# Fitting a helical minibinder to a VOC domain protein

The target is a VOC domain-containing protein from Micromonospora, and the sequence used here may be just one domain of it. Its binding site is a surface of strands and bordering loops, where methionines and tryptophans mix with charged side chains.

Target sequence: MALMTIKRTMPDLATEDIATATAFYVEVLGFEVVMDMGWIVTLSDRTNPKAQLSLMTHDATAPVIPDVSVEVDDVDAAHQAARNAGAEIVHPLTDEPWGVRRFFMRDPNGKVINVLTHKS

The starting binder has 66 residues and three helices: DLSDFWSEEEIQAMRTAFDNFKKAEKDLKKSGSPKAREDYFIARGRMNSYMVIGAAPVLREIKEEQ

Predicted starting complex, target first:
Amino acid sequence: MALMTIKRTMPDLATEDIATATAFYVEVLGFEVVMDMGWIVTLSDRTNPKAQLSLMTHDATAPVIPDVSVEVDDVDAAHQAARNAGAEIVHPLTDEPWGVRRFFMRDPNGKVINVLTHKS
Amino acid sequence: DLSDFWSEEEIQAMRTAFDNFKKAEKDLKKSGSPKAREDYFIARGRMNSYMVIGAAPVLREIKEEQ
């Protein structure tokens, strides 16, 4: 296992209808809408802002919307570990024009994992 | 208290990302030029990158300050 820190994780739910998905989580579980950008909405709890869920319609340069986003402090080490484990790389390790270095891999359950670091 | 989860440096980077997004939106409304569209694409991507790591409560607070 590479020596790196997992800084943050976020479940991402792909949806074709953000309004309907938002209403479902608000009505059934009592989520609040924290931020709505149109293509991504973040839901959270009024009293626990660490409990978050993202709903997404689009991810700009990627072939798929990820199921989970994982921020790490050393994305190159993470990428090498994924390669060493034989994981499928579904979006290559890329310096995105918005200052993120990321890749997508597929886990053994077929879920797409966005592994990223923010560049300063 | 959001400071328990985010460094001051990270919060300032989010503030810059938000400000850049607002400027890019304004520029896109003024002009549909290739540069305005590219600037918006980049600014949108930066905002998305923060949204997917849990920064939405910070970004909401930043939005409310303005």

All structures and outcomes here are computed predictions, not assay results. Each variant is built on and compared with the working design, the best so far.

## Where helix 2 meets the strands

Binding under p.Val52Ile/p.Arg60Val is predicted to be severely impaired. The binder's Val52 had rested against target Met56 and Ser69, while its Arg60 formed a salt bridge with target Glu32. The variant finds no reliable placement, so crowding by isoleucine and loss of the charge both remain possible causes.

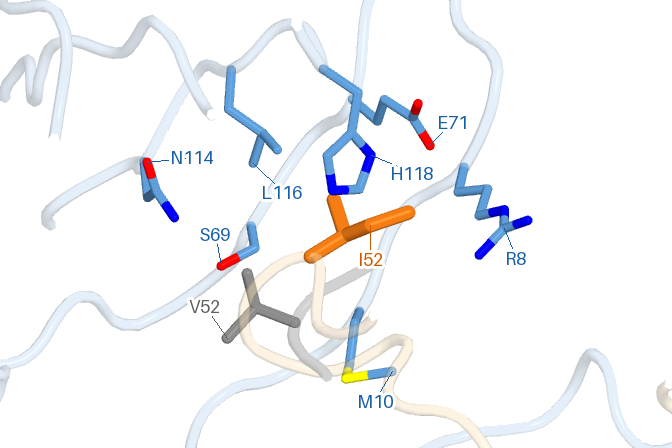
The p.Val52Ile change near target Ser69, Asn114 and Leu116, with the old side chain gray, the new one orange and target residues blue. Here and below, any dashes link polar atoms that lie close in one sampled model; some don't hold up in repeat predictions, and the text doesn't count them.

Given p.Tyr50His/p.Met51Thr, modelled binding drops sharply, leaving no trustworthy complex. The binder's Tyr50 had leaned on target His118, and its Met51 had nestled among target Met35, Met37 and Ile40. Short, polar threonine seems a poor filler for that greasy patch, though histidine may share the blame.

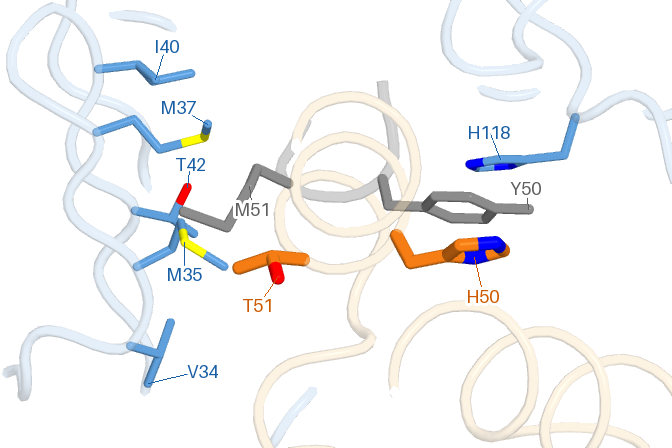
The p.Tyr50His/p.Met51Thr changes beside target Met35, Met37, Ile40 and His118.

## The N-terminal loop

In the prediction, p.Phe5Leu/p.Trp6Phe appears to improve binding. Leu5 keeps the backbone hydrogen bond to target Arg8 and the contact with Lys50, and adds target Pro49. Phe6 lies against Arg8 as tryptophan did, although binder Ile53 loses touch with that arginine. The smaller hydrophobic pair may fit this edge more neatly. Both changes enter the working design.

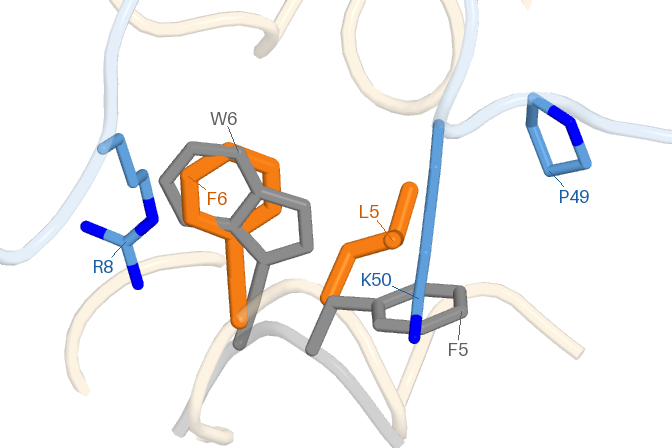
The p.Phe5Leu/p.Trp6Phe changes with target Arg8, Pro49 and Lys50.

## Contacts along the helices

Given p.Glu10Asp/p.Arg44Thr/p.Leu59Glu, the model would expect greatly diminished binding, and it cannot place the binder with confidence. Glu10 had paired with target Lys7 and Arg8, Arg44 had lain against target Trp39, and Leu59 against target Met35. Aspartate's shorter reach or a new charge beside methionine could each be costly.

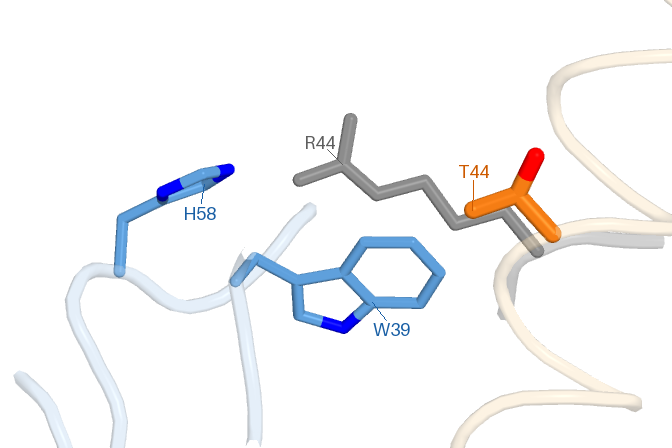
The p.Arg44Thr change near target Trp39 and His58, with the variant laid onto the earlier design's pose.

Binding under p.Arg44Val/p.Tyr50Ser/p.Val52Ile is predicted to be badly impaired, with no dependable pose. The original side chains touched target Trp39, His118 and Ser69, respectively. Isoleucine at 52 and removal of Tyr50 have each now featured in two heavy losses, but never alone.

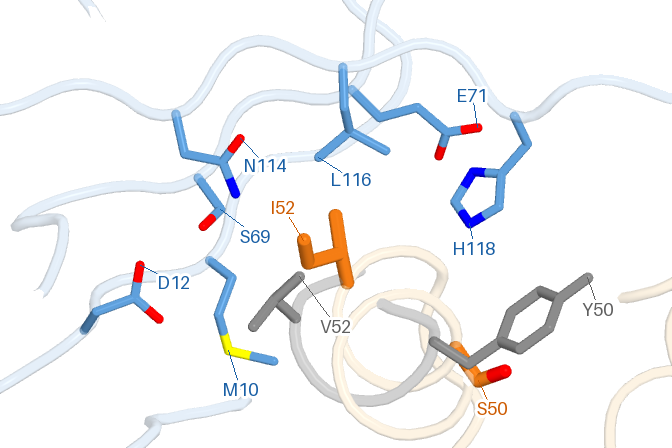
The p.Tyr50Ser and p.Val52Ile changes near target Ser69, Leu116 and His118.

Computed binding, given p.Gly45Ala/p.Ile53Thr, drops steeply. The binder's Gly45 had only grazed target Trp98, while its Ile53 sat against target Glu71, Leu116 and His118. One change adds a methyl group and the other removes hydrophobic surface, but no credible complex emerges to show what either does.

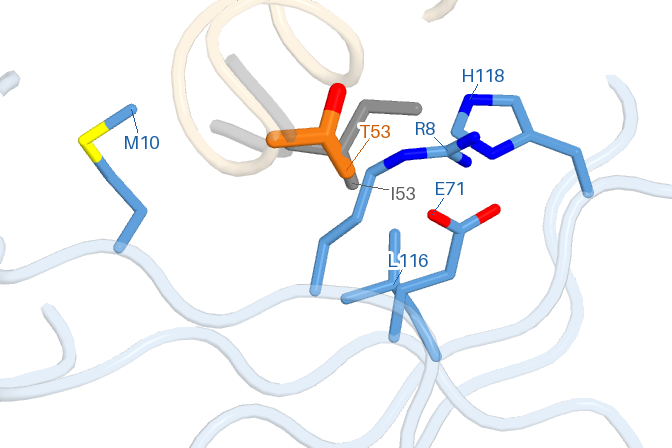
The p.Ile53Thr change near target Glu71, Leu116 and His118, with the variant overlaid on the earlier design's pose.

## The methionine patch and its rim

In the model, p.Met47Phe/p.Ala56Ser appears to impair binding. Phe47 keeps methionine's contact with target Met37 and adds Met35. Ser56 retains alanine's neighbors and hydrogen-bonds to target Thr42. Elsewhere, however, binder Phe21, Phe41 and Leu59 lose contact with target Trp39, Ala60 and Met35, respectively. The larger side chains may gain locally while unseating the rest.

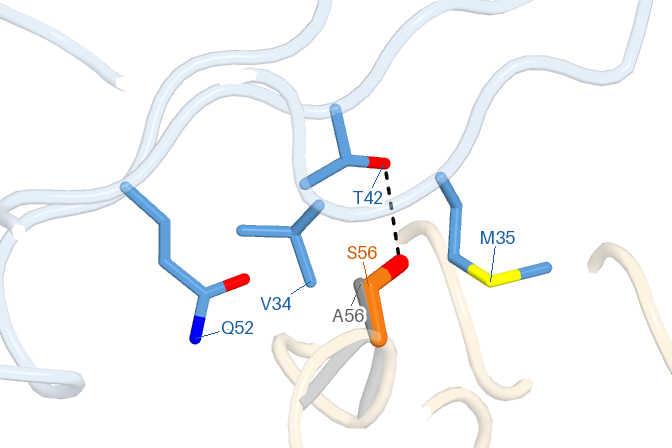
The p.Ala56Ser change among target Val34, Met35, Thr42 and Gln52.

Given p.Phe21Glu/p.Arg46Gln/p.Pro57Phe, the model would expect much diminished binding. Glu21 hardly reaches target Met37, whereas phenylalanine covered both Met37 and Trp39. Gln46 still hydrogen-bonds to the target backbone at Trp98, but loses arginine's bonds to Gly99 and Lys119. Phe57 trades target Gln52 for Ser44 and Pro49. Replacing hydrophobic cover with a charge is one plausible cost.

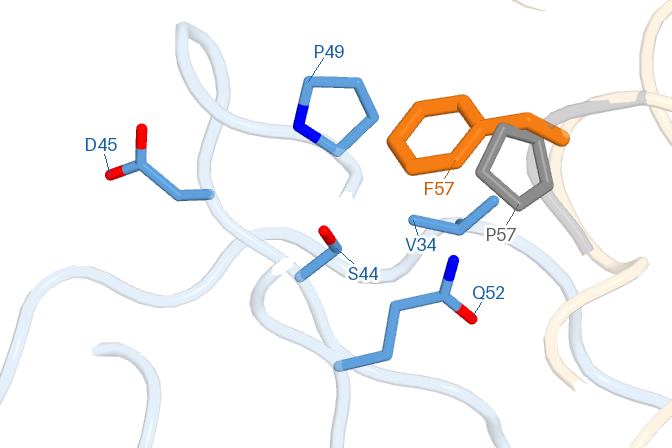
The p.Pro57Phe change with target Val34, Ser44, Pro49 and Gln52.

Binding under p.Met47Val/p.Arg60Glu is predicted to be strongly impaired. Val47 scarcely meets target Met37, which the longer methionine reached well. Glu60 gives up the salt bridge to target Glu32 and most of the packing on Val34 and Met35. It also puts acid near acid, which probably compounds the lost packing.

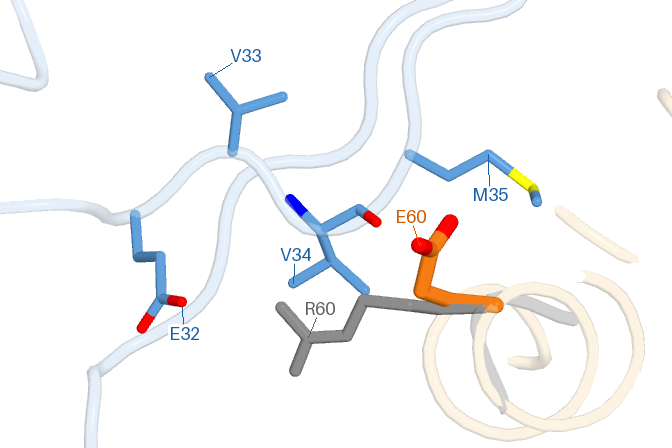
The p.Arg60Glu change beside target Glu32, Val34 and Met35.

## The ends of helix 2 and their neighbors

Given p.Phe6Asp/p.Ile42Ala/p.Gly54Ala, predicted binding plunges, and the binder's position becomes uncertain. Phe6 had covered target Arg8, Ile42 had met target Pro97 and Trp98, and Gly54 had made a backbone hydrogen bond to target Gln52. Two hydrophobic side chains go at once, and the turn after helix 2 may also need glycine's flexibility.

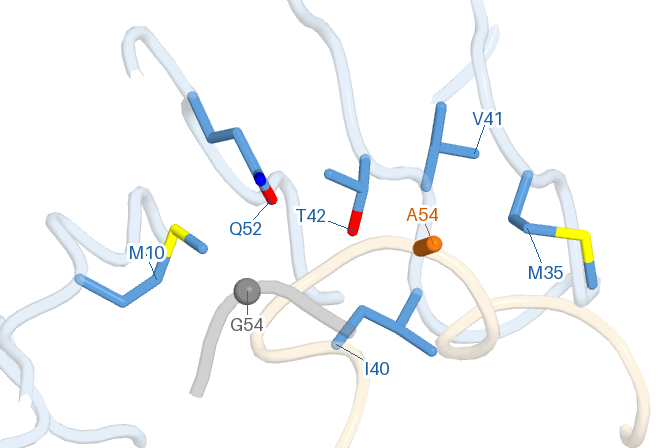
The p.Gly54Ala change near target Thr42 and Gln52, with the variant laid onto the earlier design's pose.

The pair p.Ile42Leu/p.Arg60His appears to have essentially no effect on modelled binding. Leu42 keeps target Pro97 but loses Trp98. His60 replaces the salt bridge and packing with a hydrogen bond to the backbone of target Val34. The bridge therefore seems dispensable here. Neither change is carried forward.

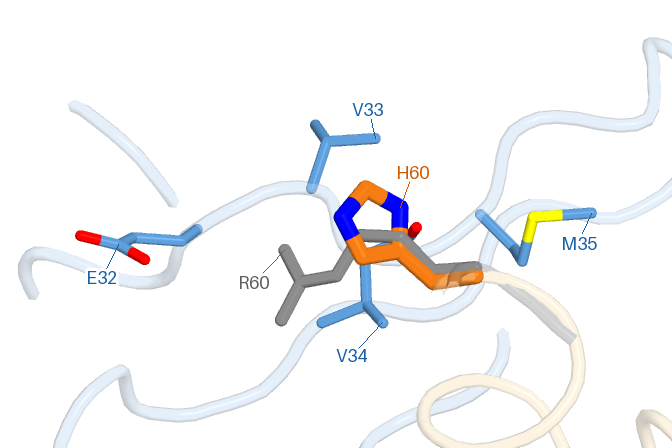
The p.Arg60His change with target Glu32, Val33, Val34 and Met35.

## Between the target's tryptophans

Given p.Phe6Glu/p.Asn48Phe/p.Leu59Val, the model would expect sharply diminished binding, and it offers no convincing arrangement. The binder's Asn48 had hydrogen-bonded to target Trp39, which phenylalanine's side chain cannot do. The ring against target Arg8 also disappears, and valine may fall short of target Met35. Their separate costs are unknown.

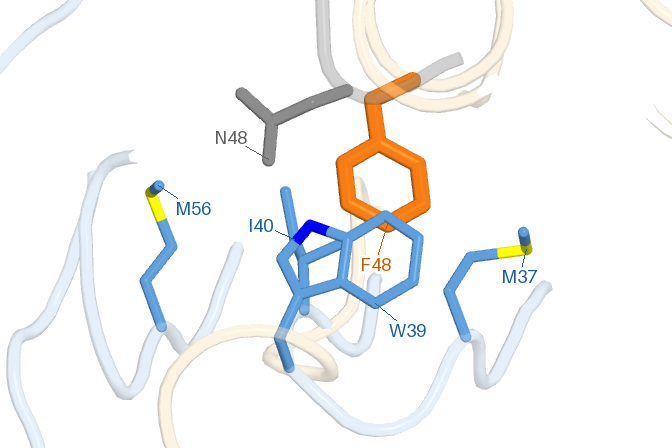
The p.Asn48Phe change near target Trp39, Ile40 and Met56, with the variant overlaid on the earlier design's pose.

Binding under p.Phe41Ser/p.Asn48Gln is predicted to be roughly preserved. Ser41 abandons phenylalanine's contacts with target Ala60, Thr61, Pro97 and Trp98. Gln48, one carbon longer than asparagine, keeps the hydrogen bond to target Trp39, adds bonds to Asp59 and the Ala60 backbone, and touches Met56. Gain and loss may cancel, and the working design stands.

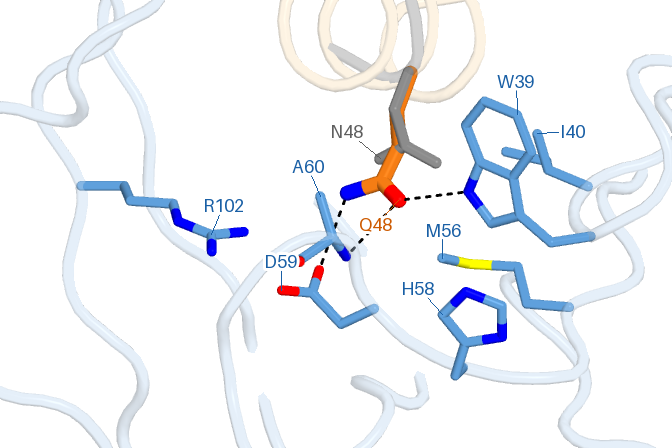
The p.Asn48Gln change among target Trp39, Met56, Asp59 and Ala60.

Computed binding, given p.Gly45Ala/p.Asn48Gln/p.Ala56Gly, rises. Gln48 again bonds to target Trp39, Asp59 and Ala60, this time with binder Phe41 retained. Ala45 settles against target Trp98, which glycine only skimmed. Gly56 largely gives up alanine's contacts with target Val34, Met35 and Thr42, and binder Arg46 loses its bonds to target Gly99 and Lys119. The new polar network and tryptophan packing plausibly outweigh those losses, although no change is tested alone. All three join the working design.

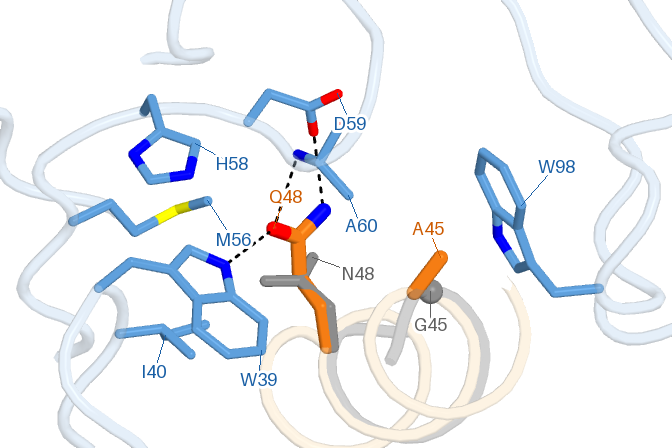
The p.Gly45Ala and p.Asn48Gln changes with target Trp39, Asp59, Ala60 and Trp98.

## The flanks of the interface

In the prediction, p.Arg44Ala/p.Ile53Thr/p.Arg60Gln appears to leave binding about level. Ala44 still touches target Trp39, and Thr53 keeps target Glu71, Leu116 and His118. Gln60 stays against target Val34 without the salt bridge. None is adopted. Ala45 and Thr53 coexist here despite their earlier heavy loss together, so their effect seems to depend on the surrounding sequence, in a way the contacts do not explain.

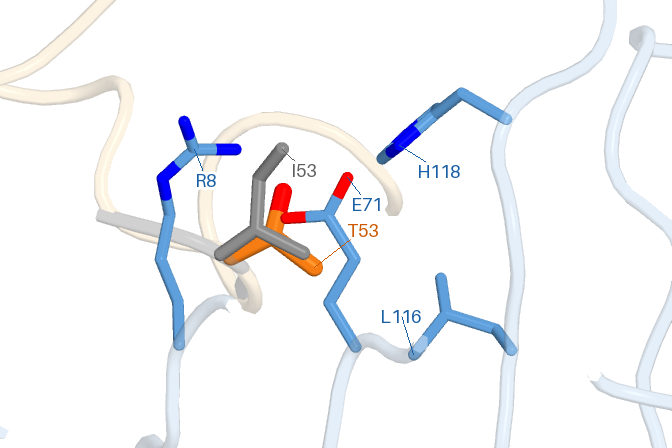
The p.Ile53Thr change with target Arg8, Glu71, Leu116 and His118.

Given p.Leu5Phe/p.Phe6Tyr/p.Arg60Lys, the model would expect diminished binding. Phe5 keeps the backbone bond to target Arg8 but loses leucine's contacts with Pro49 and Lys50. Tyr6 still meets Arg8 and Lys60 still pairs with target Glu32, while binder Leu59 slips off target Met35. The lost packing fits a preference for leucine at 5 without proving it, and the working design is unchanged.

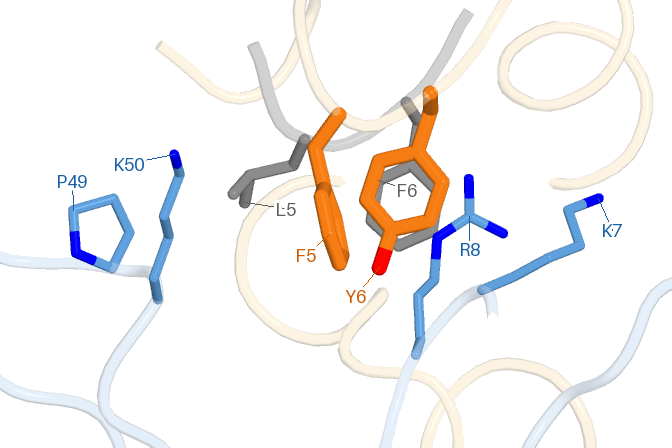
The p.Leu5Phe and p.Phe6Tyr changes beside target Lys7, Arg8, Pro49 and Lys50.

## What this target wants from a binder

The best design carries p.Phe5Leu/p.Trp6Phe/p.Gly45Ala/p.Asn48Gln/p.Ala56Gly. It has a confidently modelled interface and is predicted to bind far better than the starting design.

Final sequence: DLSDLFSEEEIQAMRTAFDNFKKAEKDLKKSGSPKAREDYFIARARMQSYMVIGAGPVLREIKEEQ

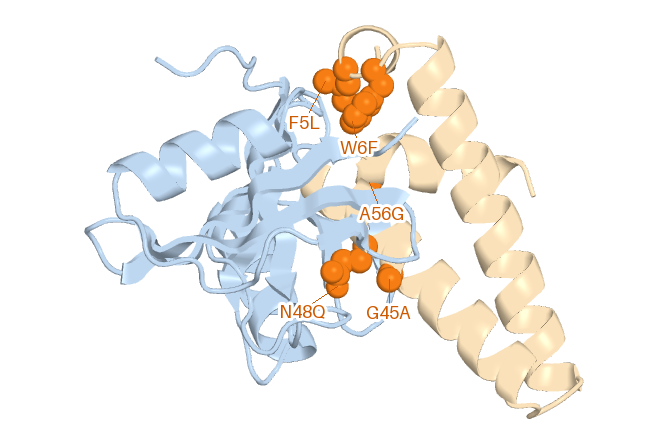
The whole final complex, with the target pale blue, the binder pale orange and side chains that differ from the start as orange spheres.

Because changes always came in groups, each preference is an inference. The predictions favor hydrophobic cover over target Met35, Met37 and Ile40, supplied by binder Phe21, Met47, Met51 and Leu59. They favor glutamine at binder position 48, bonding to target Trp39, Asp59 and Ala60, alongside alanine at 45 against target Trp98 and glycine at 56. Near the binder's N-terminus, they favor Leu5 against target Pro49 and Lys50, Phe6 against Arg8, and Glu10 paired with Lys7 and Arg8.

Binder Tyr50, Val52 and Gly54, which meet target His118, Ser69 and Gln52, are safest left alone, since every variant altering them is predicted to bind far worse. Binder positions 44, 53 and 60 look more forgiving in the final design, and the salt bridge to target Glu32 appears optional. The predictions weigh against acids at binder positions 6, 21, 59 and 60, against shortening either binder methionine at 47 or 51, and against a bulky ring at 48.